The binder covered a surface of the Spirochaetales ribonuclease P protein component where a helix, several strands and adjoining loops presented a mixture of hydrophobic and positively charged side chains.

Target sequence: MGFGFSKDKRITESFEISKLFREGECFSCYGARLFLRSNGLEFNRVVFTLSRKYGTAVERNRSKRLSRECYRLIQNDLNQGFDFSLLVYPGNDTFLHRKNQIESLFSKAGILIKN

Starting binder: QDEQSIIRYYATALEYKSFLSEEGFEVFLSLKELLKTGDLSPKTRKELEEIQEEMEEKIIKEIESQ

Predicted complex (target, then binder):
Amino acid sequence: MGFGFSKDKRITESFEISKLFREGECFSCYGARLFLRSNGLEFNRVVFTLSRKYGTAVERNRSKRLSRECYRLIQNDLNQGFDFSLLVYPGNDTFLHRKNQIESLFSKAGILIKN
Amino acid sequence: QDEQSIIRYYATALEYKSFLSEEGFEVFLSLKELLKTGDLSPKTRKELEEIQEEMEEKIIKEIESQ
């Protein structure tokens, strides 16, 4: 559920998602992974994914929405010019846990801006 | 470990139901690393690159179905 923040920009073309998985760097934390690749644009783009055995359709939709909302809160704290995929496995689906997962991954990737 | 065994391993791995599962994704990452750093004959490299492409197609298909 959004708080009026800018909408996340998404990777829409299959060949670009394929390139991300082929060429991108992978970072991991408990329950989630991040694939990241430089894109040559002035903004970031994202795709939200789940593992196959995540859960019911309702649980999957909720998890993707949770990831999107957490990302929207942090997106302006990131260096720009990257495509990335966030892959989430079944686990603790609280807002705080997801936010911590996402922050950890972007910190490991070295694109989280410190203020 | 001979190159034919390596090709057979990854060709068999294409039978995984998902490369976004924890097990499937680790196999995908291992092939990616092998192609990046391995000392492979050109024939074997080509075979493994074709398998990698098939894994990527399955990943994309799974993402699009979500």
């Amino acid at each position: 559920m959004g708080f009026g923040f800018s909408k996340d920009k998404r990777i829409t073309e299959s060949f670009e998602i394929s390139k991300l998985f082929r060429e991108g760097e992978c970072f991991s934390c408990y329950g989630a992974r991040l694939f990241l690749r430089s894109n040559g644009l002035e903004f970031n783009r994202v795709v939200f994914t789940l593992s196959r055995k995540y859960g019911t359709a309702v649980e999957r939709n909720r998890s993707k929405r949770l990831s999107r909302e957490c990302y929207r809160l942090i997106q302006n704290d990131l260096n720009q010019g990257f495509d990335f995929s966030l892959l989430v496995y079944p686990g603790n689906d609280t807002f705080l846990h997801r936010k911590n997962q996402i922050e950890s991954l972007f910190s490991k990737a070295g694109i989280l801006i410190k203020n | 470990q001979d190159e034919q065994s390596i090709i057979r391993y990854y060709a068999t791995a294409l039978e995984y139901k998902s490369f976004l599962s924890e097990e499937g994704f680790e196999v995908f990452l291992s092939l990616k690393e092998l192609l990046k750093t391995g000392d492979l004959s050109p024939k074997t490299r080509k075979e493994l690159e074709e398998i990698q492409e098939e894994m990527e197609e399955k990943i994309i298909k799974e993402i699009e179905s979500q």

The binder's second helix lay against the target's strand residues Cys26, Arg33, Phe35, Leu87 and Tyr89, and the loop before that helix reached the target's Arg52. Its third helix followed the target's helical stretch from Ser14 to Arg22, and both helices touched the target's Phe21. Each mutant was made from, and compared with, the best design so far, called the incumbent. All structures and effects on binding here were computed, not measured.

## Mutant 1: F28I and E53Q

F28I in helix 2, together with E53Q in helix 3, was predicted to weaken binding greatly. The binder's Phe28 had rested against the target's Phe21 and Phe35, whereas its Glu53 only grazed the target's Arg22. The mutant could not be placed reliably on the target. Losing an aromatic ring from that cluster was a plausible cause, though the two mutations were not separated.

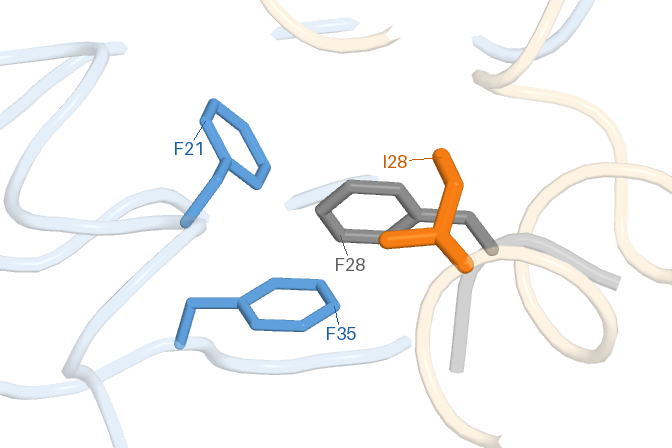
F28I beside the target's Phe21 and Phe35, with the old side chain in gray, the new one in orange and target residues in blue. Throughout, dashed lines are the polar contacts of just the one model drawn; a bond that most other predictions lack is treated as absent in the text.

## Mutant 2: F25W

With F25W in helix 2, predicted affinity decreased. The binder's Phe25 had nestled among the target's Phe21, Arg33, Phe35 and Leu87, and with tryptophan no dependable binding arrangement emerged. The larger double ring may have been too bulky for this site.

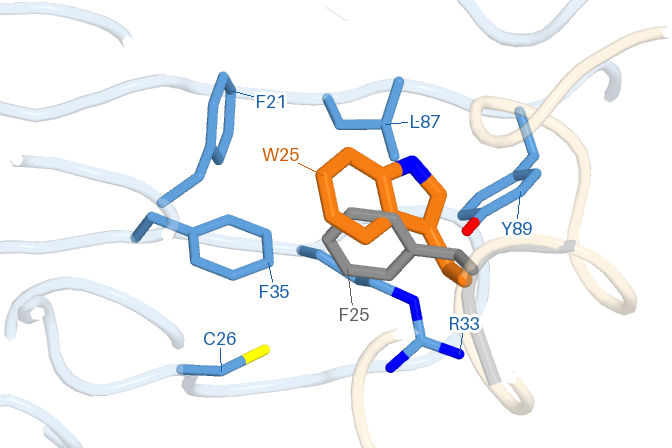
F25W with the target's Phe21, Cys26, Arg33, Phe35, Leu87 and Tyr89.

## Mutant 3: L20I and F28L

The mutant carrying L20I, in the loop before helix 2, and F28L was expected to be a much weaker binder. Its position on the target was uncertain, so no new contacts could be trusted. The binder's Leu20 had touched the target's Leu87, and isoleucine, which branches nearer the backbone, may have fitted differently. This was also the second setback involving an aliphatic replacement for Phe28, hinting that the ring mattered.

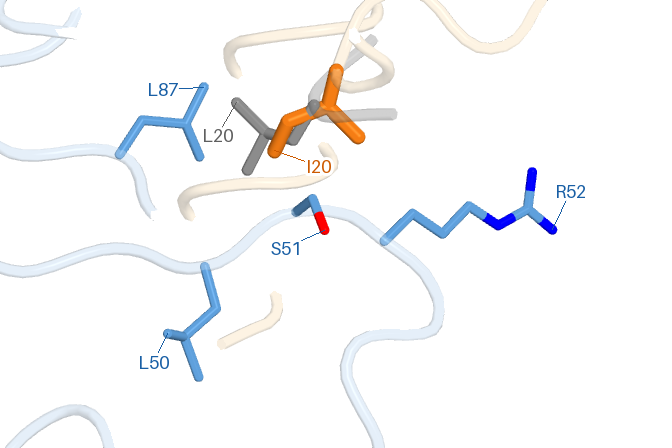
L20I with the target's Leu50, Ser51, Arg52 and Leu87.

## Mutant 4: E22D and F25M

Combining E22D and F25M in helix 2 made the modelled interaction much stronger. The binder's Glu22 had leaned on the target's Tyr89; the shorter Asp22 kept that contact and added a salt bridge to the target's Arg33. Met25 touched the target's Phe21, Arg33 and Phe35 but no longer Leu87. A better placed carboxylate, a more adaptable hydrophobic side chain, or both could explain the gain. This mutant became the incumbent.

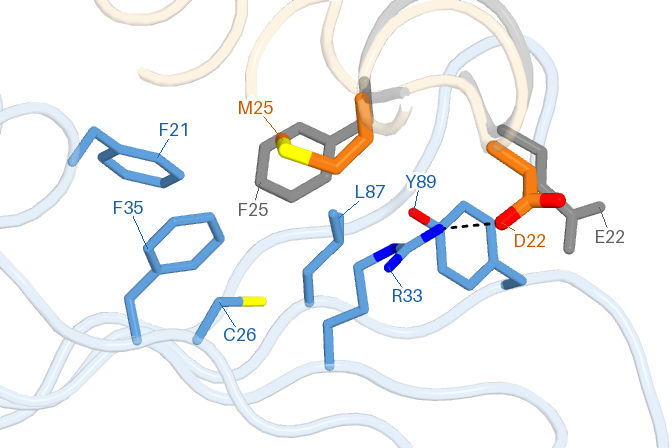
F25M and E22D with the target's Phe21, Cys26, Arg33, Phe35, Leu87 and Tyr89.

## Mutant 5: D22M and I63Y

Predicted affinity fell sharply with D22M in helix 2 and I63Y in helix 3. The binder's Met22 still met the target's Tyr89 but, being uncharged, could not keep the salt bridge to Arg33. Ile63 had touched the target's Phe21 and Thr49, while Tyr63 left Phe21 and lay against Ile17, Val47 and Thr49. Either the missing charge pair or the altered packing could have been responsible.

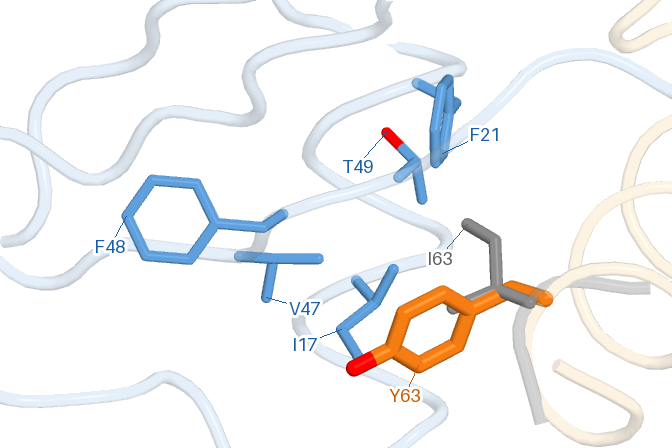
I63Y with the target's Ile17, Phe21, Val47, Phe48 and Thr49.

## Mutant 6: E56V

The helix 3 mutation E56V was predicted to strengthen binding. The binder's Glu56 had made a hydrogen bond to the target's Ser18 and a salt bridge to Arg22; valine simply sat against both. The binder's Glu53 took over the salt bridge, its Lys32 gained a hydrogen bond to the backbone of that arginine, and its Phe28 gained contact with the target's Phe35, although Met25 lost touch with Phe21. A compact nonpolar group apparently suited this spot when a neighbour could supply the charge. E56V was carried forward.

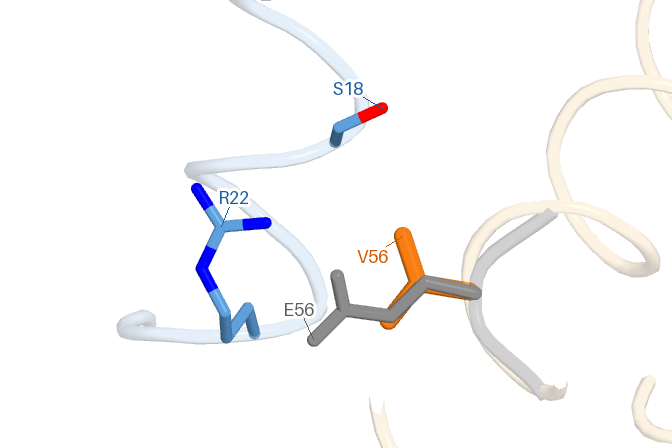
E56V with the target's Ser18 and Arg22.

## Mutant 7: M25Y and E53P

Introducing M25Y in helix 2 and E53P in helix 3 gave what was expected to be a far weaker binder. The binder's Met25 had lain against the target's Arg33 and Phe35, and its Glu53 had paired with Arg22. No convincing complex was modelled for the mutant. Proline removed that charge and tends to disrupt helices, while tyrosine may have crowded position 25, as suspected for tryptophan.

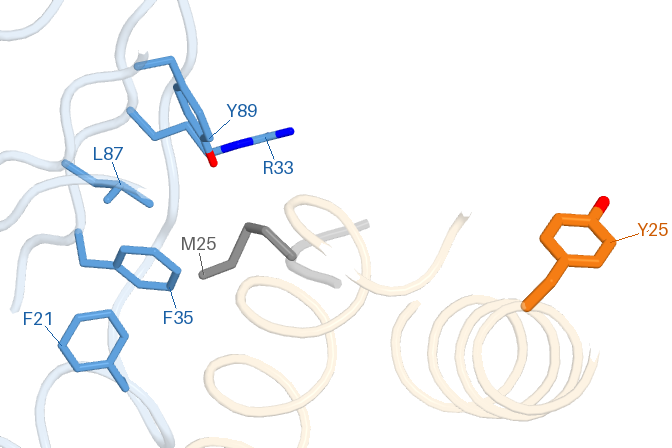
M25Y, laid onto the earlier design's pose, with the target's Phe21, Arg33, Phe35, Leu87 and Tyr89.

## Mutant 8: D2S

D2S, in the loop at the binder's N-terminus, left predicted affinity essentially unchanged. Neither aspartate nor serine made a lasting contact with the target, which fitted the neutral result. A close approach between two positive charges, the binder's Lys17 and the target's Arg52, disappeared without evident benefit. The incumbent stayed.

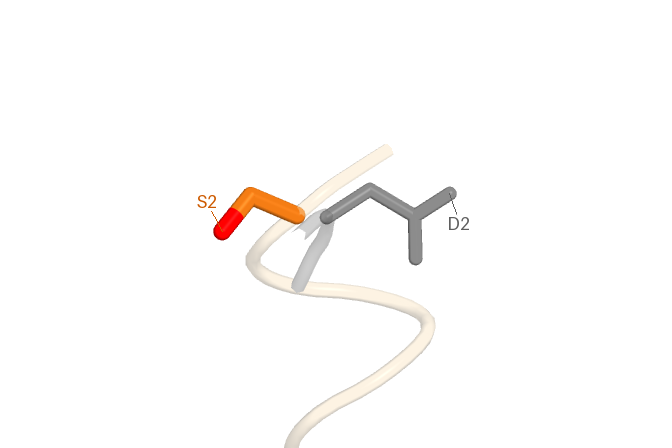
D2S, with no target residue near enough to be drawn.

## Mutant 9: D22E and L29Y

The modelled interaction became much weaker with D22E and L29Y, both in helix 2. As in the starting binder, Glu22 touched the target's Tyr89 without bridging to Arg33, suggesting that side chain length mattered as well as charge. The binder's Leu29 had contacted the target's Cys26 and Phe35, but Tyr29 retained only Cys26. New contacts from Met25 to the target's Phe21 and Leu87 did not make up the difference.

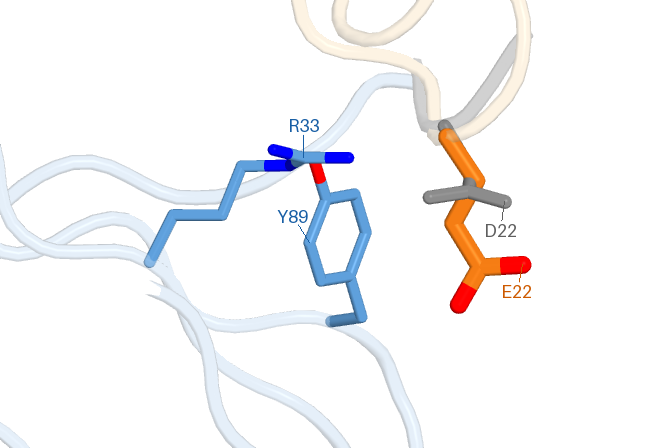
D22E with the target's Arg33 and Tyr89.

## Mutant 10: K17R and L29F

With K17R in the loop and L29F in helix 2, the design was predicted to bind far more weakly. Like the lysine before it, the binder's Arg17 lay against the target's Arg52, but it also approached the target's Lys53, possibly adding repulsion. Phe29 kept leucine's contacts with the target's Cys26 and Phe35 and added Arg33. The binder's Leu20 and Met25 gained contacts too, so touching more of the target did not guarantee a better prediction.

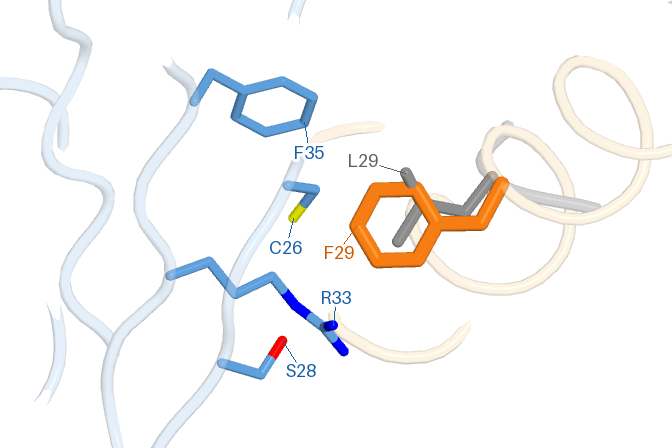
L29F with the target's Cys26, Ser28, Arg33 and Phe35.

## Mutant 11: M25D and E64H

M25D in helix 2, paired with E64H in helix 3, lowered predicted affinity. The binder's Asp25 traded methionine's packing against the target's Arg33 and Phe35 for a salt bridge to Arg33 and a hydrogen bond to Tyr89. His64 preserved glutamate's hydrogen bond to the target's Ser14. Meanwhile, the binder's Asp22 and Glu53 both lost their salt bridges. The new acid may merely have displaced Asp22 while giving up hydrophobic contact.

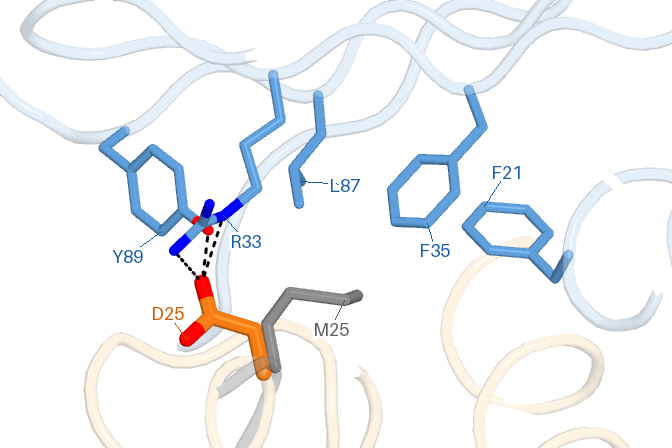
M25D with the target's Phe21, Arg33, Phe35, Leu87 and Tyr89.

## Mutant 12: M25F and E26Q

Two adjacent helix 2 mutations, M25F and E26Q, were predicted to weaken binding substantially. The binder's Phe25 reached more widely than methionine, adding the target's Phe21, Cys26 and Leu87. However, Glu26 had formed a salt bridge with the target's Arg33, which the neutral Gln26 scarcely reached. That loss was a plausible cause, but the returning ring could also have contributed.

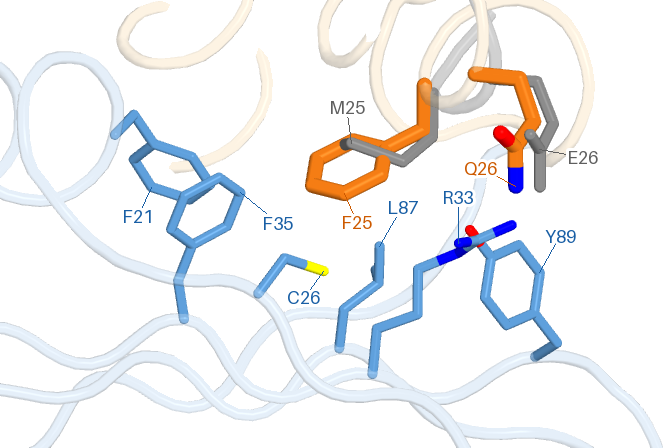
M25F and E26Q with the target's Phe21, Cys26, Arg33, Phe35, Leu87 and Tyr89.

## Mutant 13: I60Y and E64F

The helix 3 mutant with I60Y and E64F was expected to be a weaker binder. Ile60 had touched the target's Ile17 and Ser18, whereas Tyr60 touched Ser14 and Ile17. Phe64 exchanged the hydrogen bond to Ser14 for packing against the target's Ile17 and Val47. Farther away, the binder's Lys17 left the target's Arg52, its Asp22 left Tyr89, and its Leu20 made new contacts, suggesting that the two rings had shifted the binder.

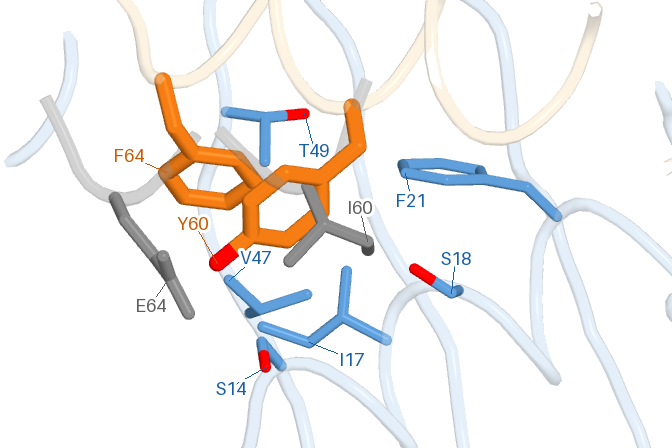
I60Y and E64F with the target's Ser14, Ile17, Ser18, Phe21, Val47 and Thr49.

## Mutant 14: L29I

L29I in helix 2 made little difference to the modelled interaction. Isoleucine kept contact with the target's Cys26 and swapped Phe35 for Arg33, while the binder's Lys32 picked up Phe35. The position seemed to tolerate either aliphatic side chain, and the incumbent kept Leu29.

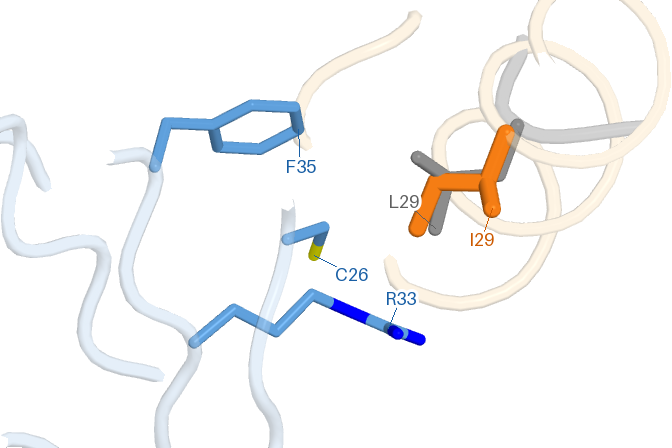
L29I with the target's Cys26, Arg33 and Phe35.

## Mutant 15: M25F and K32M

When M25F was combined with K32M, also in helix 2, predicted affinity dropped steeply. Phe25 again added contacts with the target's Phe21 and Leu87. The binder's Lys32 had donated hydrogen bonds to the backbone of the target's Phe21, Arg22 and Gly24, whereas Met32 only rested on Phe35. Lysine's amino group suits the exposed carbonyls at a helix end, so its loss may have been costly, although Phe25 was again not tested alone.

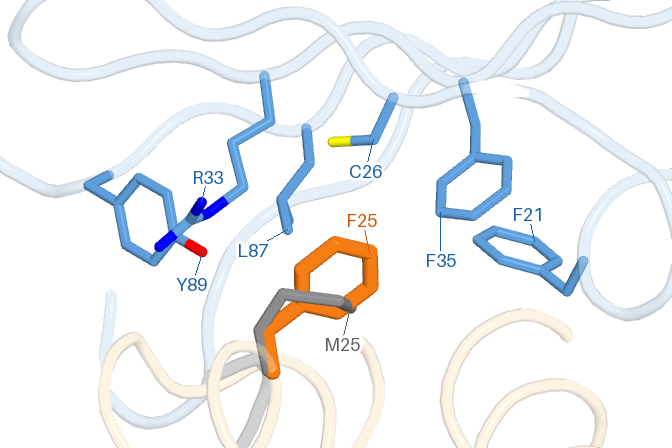
M25F with the target's Phe21, Cys26, Arg33, Phe35, Leu87 and Tyr89.

## Mutant 16: Q52R and I60V

With Q52R and I60V in helix 3, the design was predicted to bind more tightly. The binder's Gln52 had only brushed the target's Arg22, while its new Arg52 lay against that residue despite their like charges. Val60 kept isoleucine's contacts with the target's Ile17 and Ser18 and added Ser14. The smaller side chain may have let the helices settle together, but the contacts did not clearly explain the gain. Both mutations were retained.

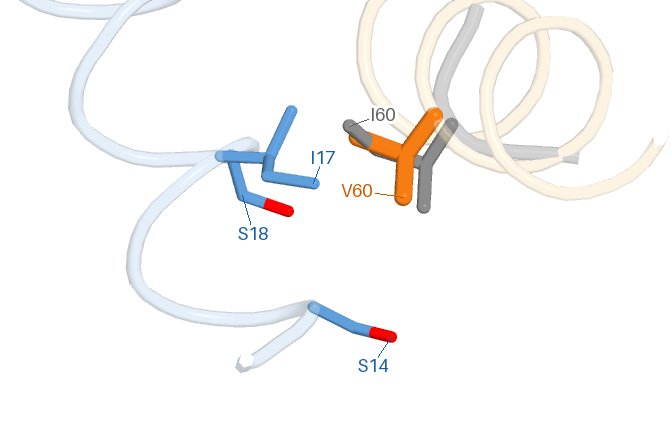
I60V with the target's Ser14, Ile17 and Ser18.

## The resulting design and its interface

Mutant 16 was the best design overall, carrying E22D, F25M, Q52R, E56V and I60V. It was expected to be a much stronger binder than the starting design, and its interface was modelled with confidence.

Final binder: QDEQSIIRYYATALEYKSFLSDEGMEVFLSLKELLKTGDLSPKTRKELEEIREEMVEKIVKEIESQ

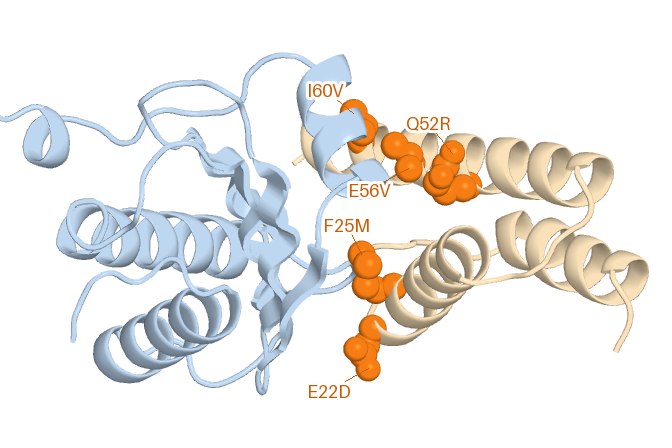
The final complex, with the target in pale blue, the binder in pale orange and side chains that differed from the start as orange spheres.

On the binder's helix 2, the predictions favored Asp22 and Glu26 as acidic partners for the target's Arg33, and flexible Met25, aromatic Phe28 and leucine or isoleucine at 29 over the hydrophobic patch around the target's Phe21, Cys26 and Phe35. They also favored Lys32 for hydrogen bonding to the target's backbone.

On helix 3, they favored compact aliphatic residues at 56, 60 and 63 along the target's helix, with Glu53 pairing with the target's Arg22 and Glu64 bonding to Ser14.

The predictions argued against tryptophan at binder position 25 and, less directly, against other rings at 25, 29, 60, 63 and 64, an acid at 25, proline in helix 3, and removing the charges at 22, 26 or 32. Only F25W, E56V, D2S and L29I were tried alone, so the other preferences remained inferences from paired mutations.